Side-chain recognition of an OB-fold protein by a minibinder

The target was an OB-fold nucleic acid binding domain-containing protein from Flavobacteriaceae, possibly a single domain of it. Its site combined aromatic side chains on strands and loops with a charged helical patch.

Target sequence: MPEKINDKTIFSLLEVTNIIKKTLEERYKSAFWIKAEMNKLNHCSQSGHCFPELVEKRDGKIIAQIKSTIWRDDYQNINRNFLQILKGPLKHGIKILFLAKIAFDPAFGLSLQIVDIDPQFTLEDLENEKRETIKQLQLEGIY

Starting binder, 84 residues: MSEEEEREIAEKLLEKGFTEKMVEEFLRKLREYAKDPNISQVLVNPLARESGGRIEGIVFVKLLDKDGNILKEVIIDVEELLNQ

Modelled complex:
Amino acid sequence: MPEKINDKTIFSLLEVTNIIKKTLEERYKSAFWIKAEMNKLNHCSQSGHCFPELVEKRDGKIIAQIKSTIWRDDYQNINRNFLQILKGPLKHGIKILFLAKIAFDPAFGLSLQIVDIDPQFTLEDLENEKRETIKQLQLEGIY
Amino acid sequence: MSEEEEREIAEKLLEKGFTEKMVEEFLRKLREYAKDPNISQVLVNPLARESGGRIEGIVFVKLLDKDGNILKEVIIDVEELLNQ
């Protein structure tokens, strides 16, 4: 409960951070589809969980970033789908379309809990990049 | 690490759905880190979910010195500890 002193309402830091946590949990219960670049995968080989760092870049500069968690079993399912469609595992440096929930802790801050990644989006993005690179080399006449 | 700090950590894990056995194993592992005399405070962020009738648990841990500087950050998979 916040204090009242001389027309001021005073909150503790924990009270404020718990308000943020409850607001996010009540307002954003459902998972969201998000696109971002996976700047780092951070796969823990012992536990099997991943802790990716996600970014959005504009003109090569980071304009948004957030930490995330992928549970071991979700990572295994995601990798199975990536192997089937992309012929390789989930790796850093790719753009992903992912389904995630918002999480917040008073001492650890904001993060995303990734439950799925759509490998078709990544495939189409990589193929588009390949086509644009070939077109640019052709315009420059480089072999 | 004081008995009070351990009780507070245990309560936080139980509230998140960790079993008593998971809490005991986590605290045993945490005490290994607490042997370092430079560590004066431990912060934890437990995550748990049910999967196939089992409870899976991860704990994010920050180990702080007396001035509040982060000396180390670790992630402890409690299911992995139970299998040792």

Every structure and effect reported here came from computer prediction, not measurement. The binder initially laid three strands against target His49, Phe51, Trp71 and Phe108, with salt bridges to target Arg72, Asp74 and Asp105. Each trial introduced mutations into the incumbent, the best binder so far, and was judged against it.

1. The first trial, p.Leu43Gln/p.Leu47Ala, changed two first-strand leucines that rested on target Phe108 and Trp71, respectively. Predicted recognition of the target was much poorer. No reliable complex emerged, perhaps because polar glutamine and small alanine covered these rings less well.

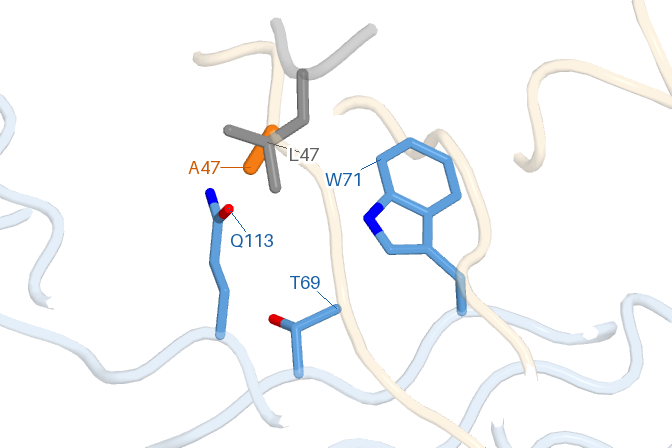
The p.Leu47Ala mutation overlaid on the earlier pose near target Thr69, Trp71 and Gln113, with the old side chain gray, the new one orange and target residues blue. Throughout, dashed lines are the polar contacts of just the one model drawn; a bond that most other predictions lack is treated as absent in the text.

2. In p.Lys29Arg/p.Glu56Asp, the second-helix lysine had no lasting target contact, while the second-strand glutamate lay against target Trp71, close to the like-charged Asp73. The pair was predicted to be affinity-enhancing and became the incumbent. Arg29 made no steady contact, but Asp56 packed against target His49 and Trp71 and formed a salt bridge with Arg72. Binder Ser51 gained a hydrogen bond to target Asp73, and binder Ile58 reached target Phe51. However, binder Arg54 approached the like-charged target Arg72, and binder Asp77 lost its hydrogen bond to target His49 and its bridge to Arg72. The shorter acid may have fitted better, though it was not tested alone.

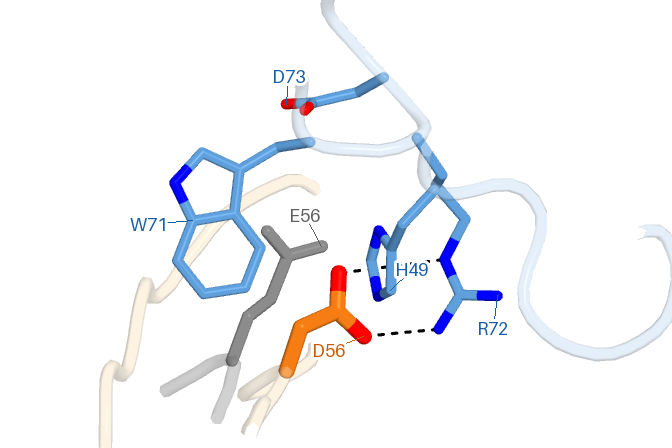
The p.Glu56Asp mutation with target His49, Trp71, Arg72 and Asp73.

3. The mutations p.Glu50Arg/p.Ile75Val replaced a first-strand glutamate without steady target contact and a third-strand isoleucine lying on target Phe51. In silico, they lowered affinity sharply. The binder's placement became uncertain; reduced cover of Phe51, the charge reversal or both could have been responsible.

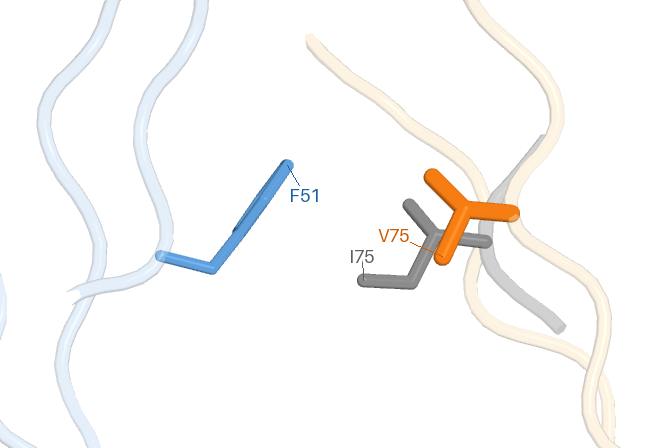
The p.Ile75Val mutation with target Phe51.

4. In p.Asp56Glu/p.Val61Leu, both on the second strand, the aspartate had contacted target His49, Trp71 and Arg72, and the valine had grazed Phe108. Predicted affinity was greatly reduced. Glu56 kept Trp71 and the Arg72 bridge but left His49 and lay near the target's acidic Asp73; Leu61 remained marginal. Either longer side chain might have disturbed the fit.

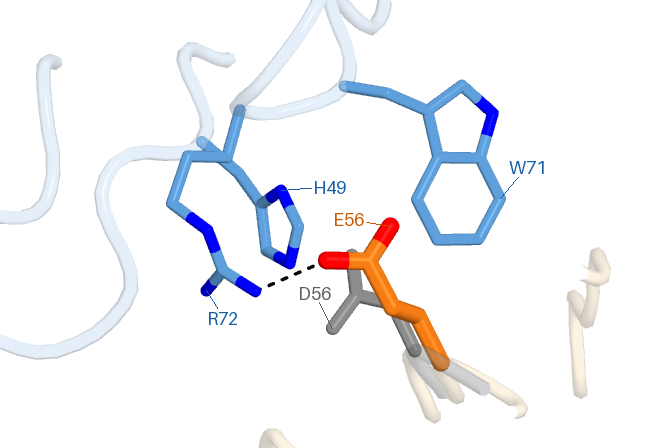
The p.Asp56Glu mutation with target His49, Trp71 and Arg72.

5. The second-strand pair p.Gly57Ile/p.Phe60Ile altered a glycine that skimmed target Trp71 and a phenylalanine that touched both Phe51 and Phe108. It was predicted to be strongly detrimental to binding. No dependable pose remained. Isoleucine may have been too short to span the two rings, or too bulky to replace glycine.

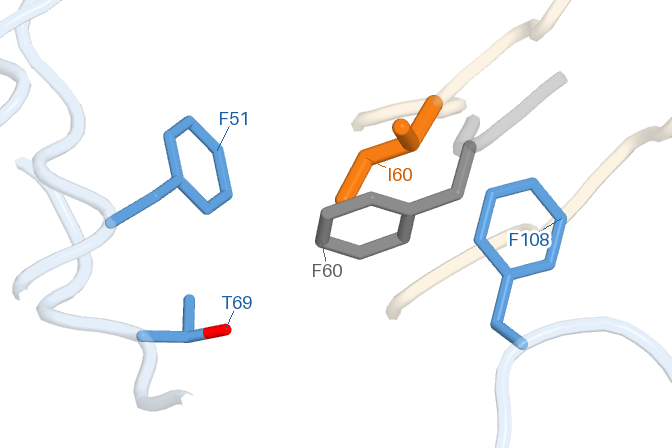
The p.Phe60Ile mutation with target Phe51, Thr69 and Phe108.

6. In p.Arg49Phe/p.Asp56Glu, the first-strand arginine had lain on target Trp71 and paired with Asp74, while the aspartate had paired with target Arg72. Modelled recognition was far poorer, and the complex was ill-defined. Phenylalanine could not form a salt bridge, a plausible cost, although Glu56 had also featured in an earlier loss.

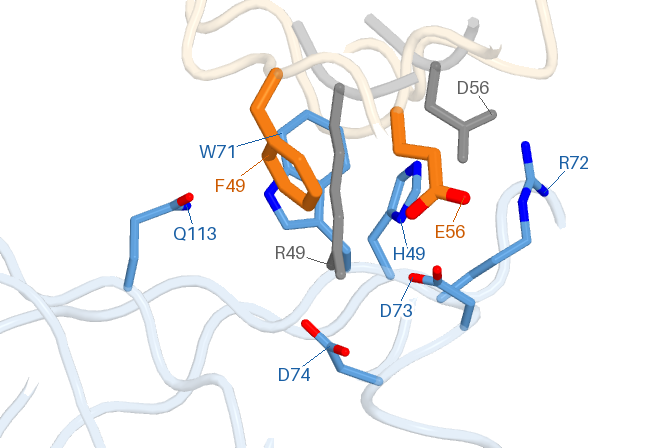
The p.Arg49Phe/p.Asp56Glu mutations overlaid on the earlier pose near target His49, Trp71, Arg72, Asp73, Asp74 and Gln113.

7. The mutations p.Val44Glu/p.Asp77Gln replaced a first-strand valine at the fringe of target Phe108 and a third-strand aspartate that touched target Ser47 and His49, hydrogen-bonding to the serine. The pair was computed to be strongly affinity-enhancing and became the incumbent. Glu44 remained peripheral, whereas Gln77 kept those contacts and added packing against target Cys44 and Phe51. A longer, neutral amide plausibly suited this partly polar, partly aromatic surface, but neither mutation was isolated.

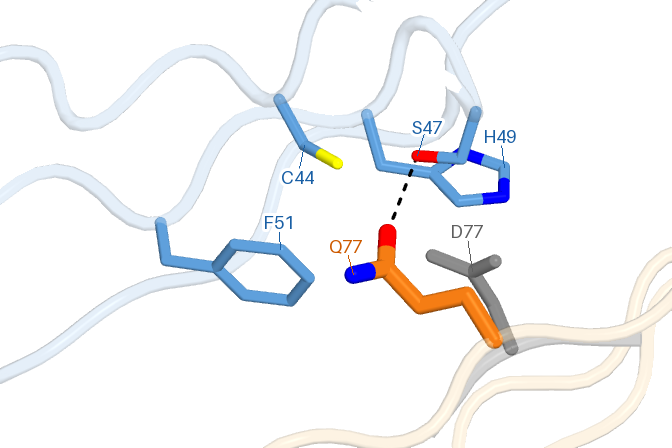
The p.Asp77Gln mutation with target Cys44, Ser47, His49 and Phe51.

8. In p.Arg49Tyr/p.Phe60Tyr, tyrosines replaced the arginine contacting target Trp71 and Asp74 and the phenylalanine contacting Phe51 and Phe108. In silico, affinity fell steeply. No convincing arrangement was found, possibly because a charge pair was removed and a hydroxyl entered a nonpolar contact.

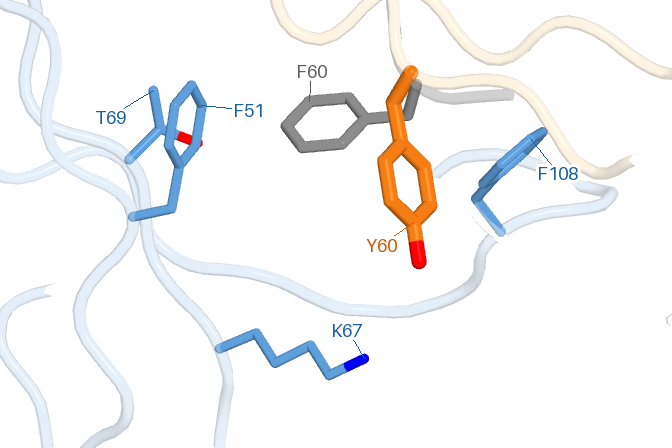
The p.Phe60Tyr mutation overlaid on the earlier pose near target Phe51, Lys67, Thr69 and Phe108.

9. The pair p.Leu47Ile/p.Glu79Leu changed the leucine on target Trp71 and a third-strand glutamate bridged to Arg72. Predicted affinity was reduced. Ile47 still met Trp71, but Leu79 had no stable contact. Salt bridges from binder Asp56 to target Arg72 and from binder Arg54 to target Asp73 also disappeared. A new bridge from binder Glu73 to target Lys67 and the separation of binder Asp56 from target Asp73 apparently did not compensate for the thinner charge network.

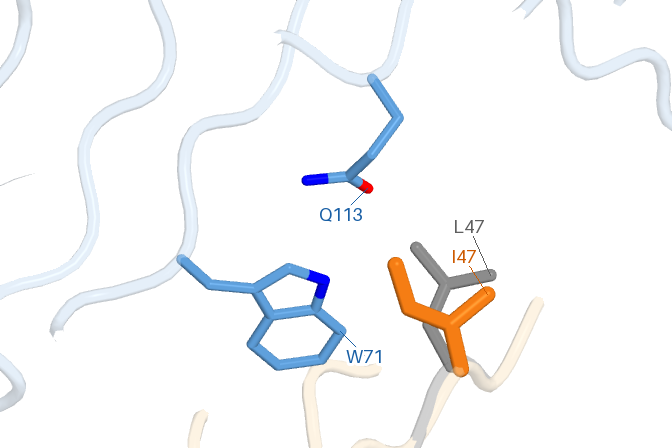
The p.Leu47Ile mutation with target Trp71 and Gln113.

10. In p.Ala48Glu/p.Phe60Gln, the first-strand alanine had only brushed target Trp71, and the phenylalanine had packed against Phe51 and Phe108. The variant was expected to be highly detrimental to binding. Its position on the target was unresolved, consistent with losing an aromatic contact, though the added acid may have contributed.

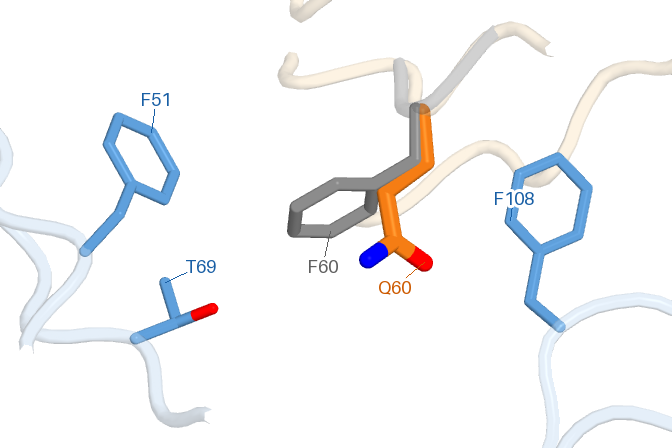
The p.Phe60Gln mutation overlaid on the earlier pose near target Phe51, Thr69 and Phe108.

11. The third-strand mutations p.Glu73Asp/p.Ile75Tyr replaced a glutamate in slight contact with target Lys67 and the isoleucine on Phe51. Predicted recognition was much poorer. Binder Asp73 made no steady contact, Tyr75 still touched Phe51, and binder Lys62 lost its hydrogen bond to the backbone of target Ala107. The larger ring may have shifted the neighboring strand.

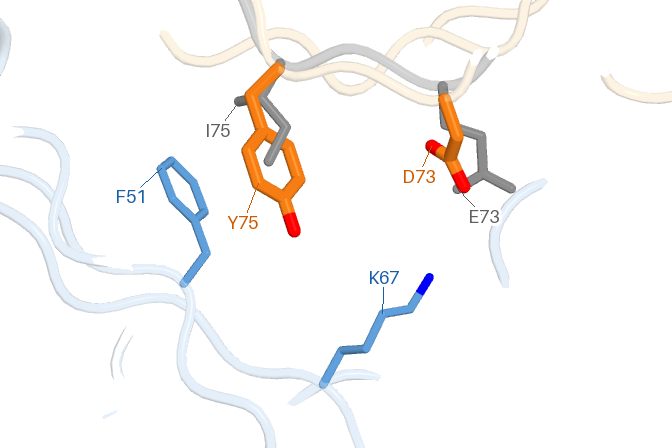
The p.Glu73Asp/p.Ile75Tyr mutations with target Phe51 and Lys67.

12. In p.Ala48Gly/p.Arg49Tyr, the alanine had bordered target Trp71, and the arginine had engaged both Trp71 and Asp74. The computed effect was strongly affinity-reducing, with no settled binding mode. Loss of the positive charge was again a possible cause, and glycine may have loosened the strand.

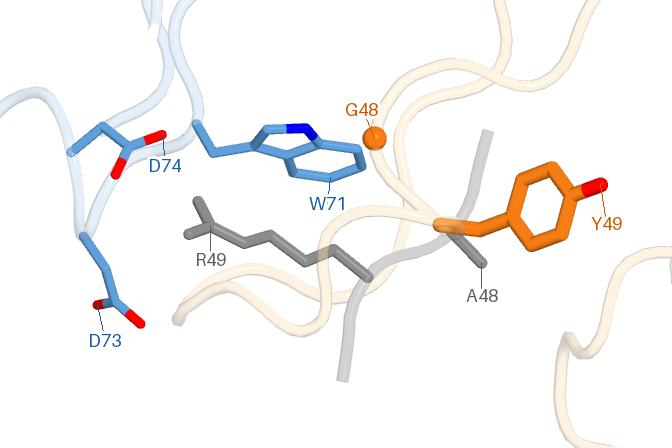
The p.Ala48Gly/p.Arg49Tyr mutations overlaid on the earlier pose near target Trp71, Asp73 and Asp74.

13. The pair p.Arg54Leu/p.Lys62Phe changed two second-strand bases. The arginine had bridged to target Asp73 while lying against the like-charged Arg72; the lysine had packed on target Phe108 and hydrogen-bonded to the Ala107 backbone. In silico, affinity dropped greatly. No reliable pose formed, perhaps because neither nonpolar side chain could supply those polar interactions.

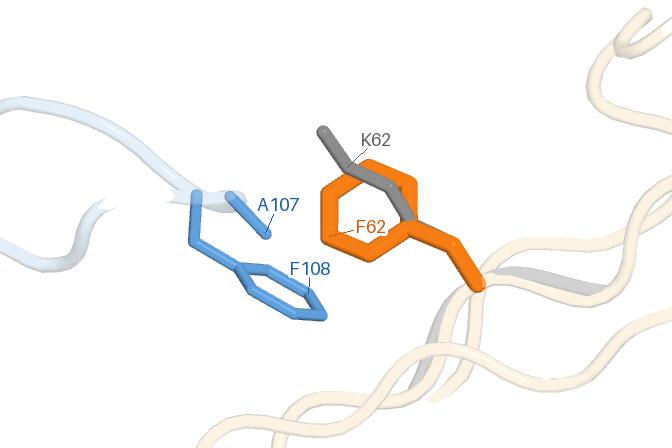
The p.Lys62Phe mutation overlaid on the earlier pose near target Ala107 and Phe108.

14. The pair p.Asp56Glu/p.Val61Leu recurred in the current incumbent, where the aspartate contacted target His49, Trp71 and Arg72 near Asp73, and the valine grazed Phe108. Predicted affinity was again greatly reduced. Glu56 retained all three contacts and Leu61 stayed marginal. Binder Arg54 lost its bridge to target Asp73, while binder Glu73 gained one to target Lys67. These modest changes did not readily explain so large a loss.

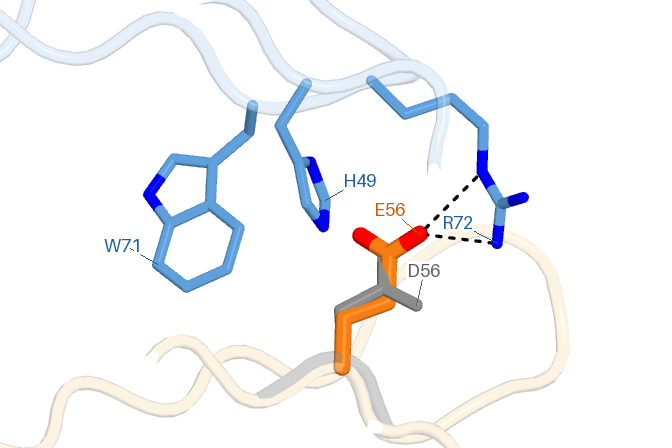
The p.Asp56Glu mutation with target His49, Trp71 and Arg72.

15. In p.Asn45Gly/p.Asp56Tyr, the first-strand asparagine had packed against target Asp105 and Phe108, and the aspartate had sat by His49 and Trp71, paired with Arg72. The variant was predicted to be severely detrimental to binding and could not be placed with confidence. Glycine offered no side chain for packing, and tyrosine may have been too large as well as uncharged.

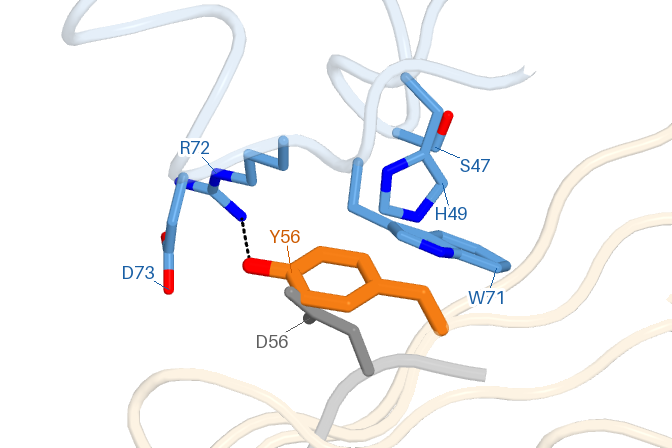
The p.Asp56Tyr mutation with target Ser47, His49, Trp71, Arg72 and Asp73.

16. The mutations p.Arg54His/p.Phe60Ile replaced the arginine beside target Arg72 and Asp73 and the phenylalanine spanning Phe51 and Phe108. Modelled recognition was far poorer. The pose was indeterminate, plausibly because short, mostly neutral histidine could not sustain the salt bridge and isoleucine covered the rings poorly.

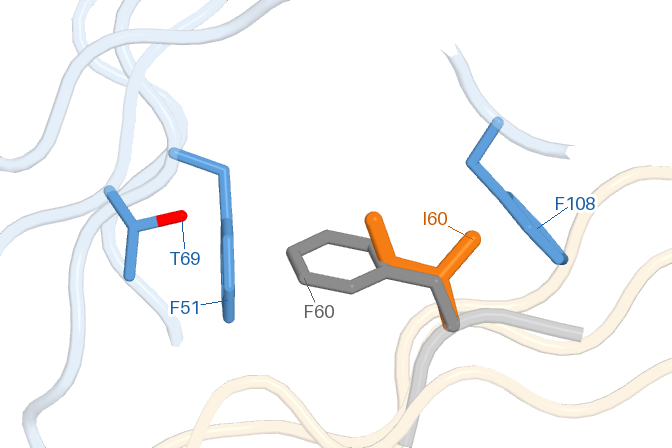
The p.Phe60Ile mutation overlaid on the earlier pose near target Phe51, Thr69 and Phe108.

The best design came from trial 7 and carried p.Lys29Arg/p.Val44Glu/p.Glu56Asp/p.Asp77Gln. Its interface was confidently modelled, and its predicted binding was far better than that of the starting design.

Final binder: MSEEEEREIAEKLLEKGFTEKMVEEFLRRLREYAKDPNISQVLENPLARESGGRIDGIVFVKLLDKDGNILKEVIIQVEELLNQ

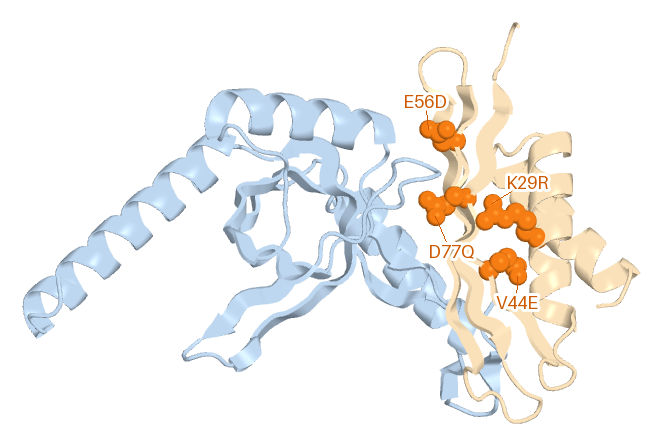
The whole final complex, with the target pale blue, the binder pale orange and side chains differing from the start as orange spheres.

Because mutations came in pairs, preferences at single positions remained inferences. The predictions favored close packing on the target's aromatic rings: binder Leu43 and Asn45 on Phe108, Leu47 on Trp71, Ile75 on Phe51, and Phe60 across Phe51 and Phe108. Binder Ile58, never varied, touched target His49, Phe51 and Trp71.

Around this core, they favored complementary polar groups. Binder Arg49 and Arg54 met target Asp74 and Asp73, while a short acid at binder position 56 and a glutamate at 79 met target Arg72. Binder Lys62 bonded to the target's Ala107 backbone, and a neutral glutamine at 77 reached the loop around target Ser47. The predictions argued against replacing Phe60, shrinking or enlarging Ile75, lengthening Asp56, or exchanging the charged contacts for nonpolar or aromatic side chains.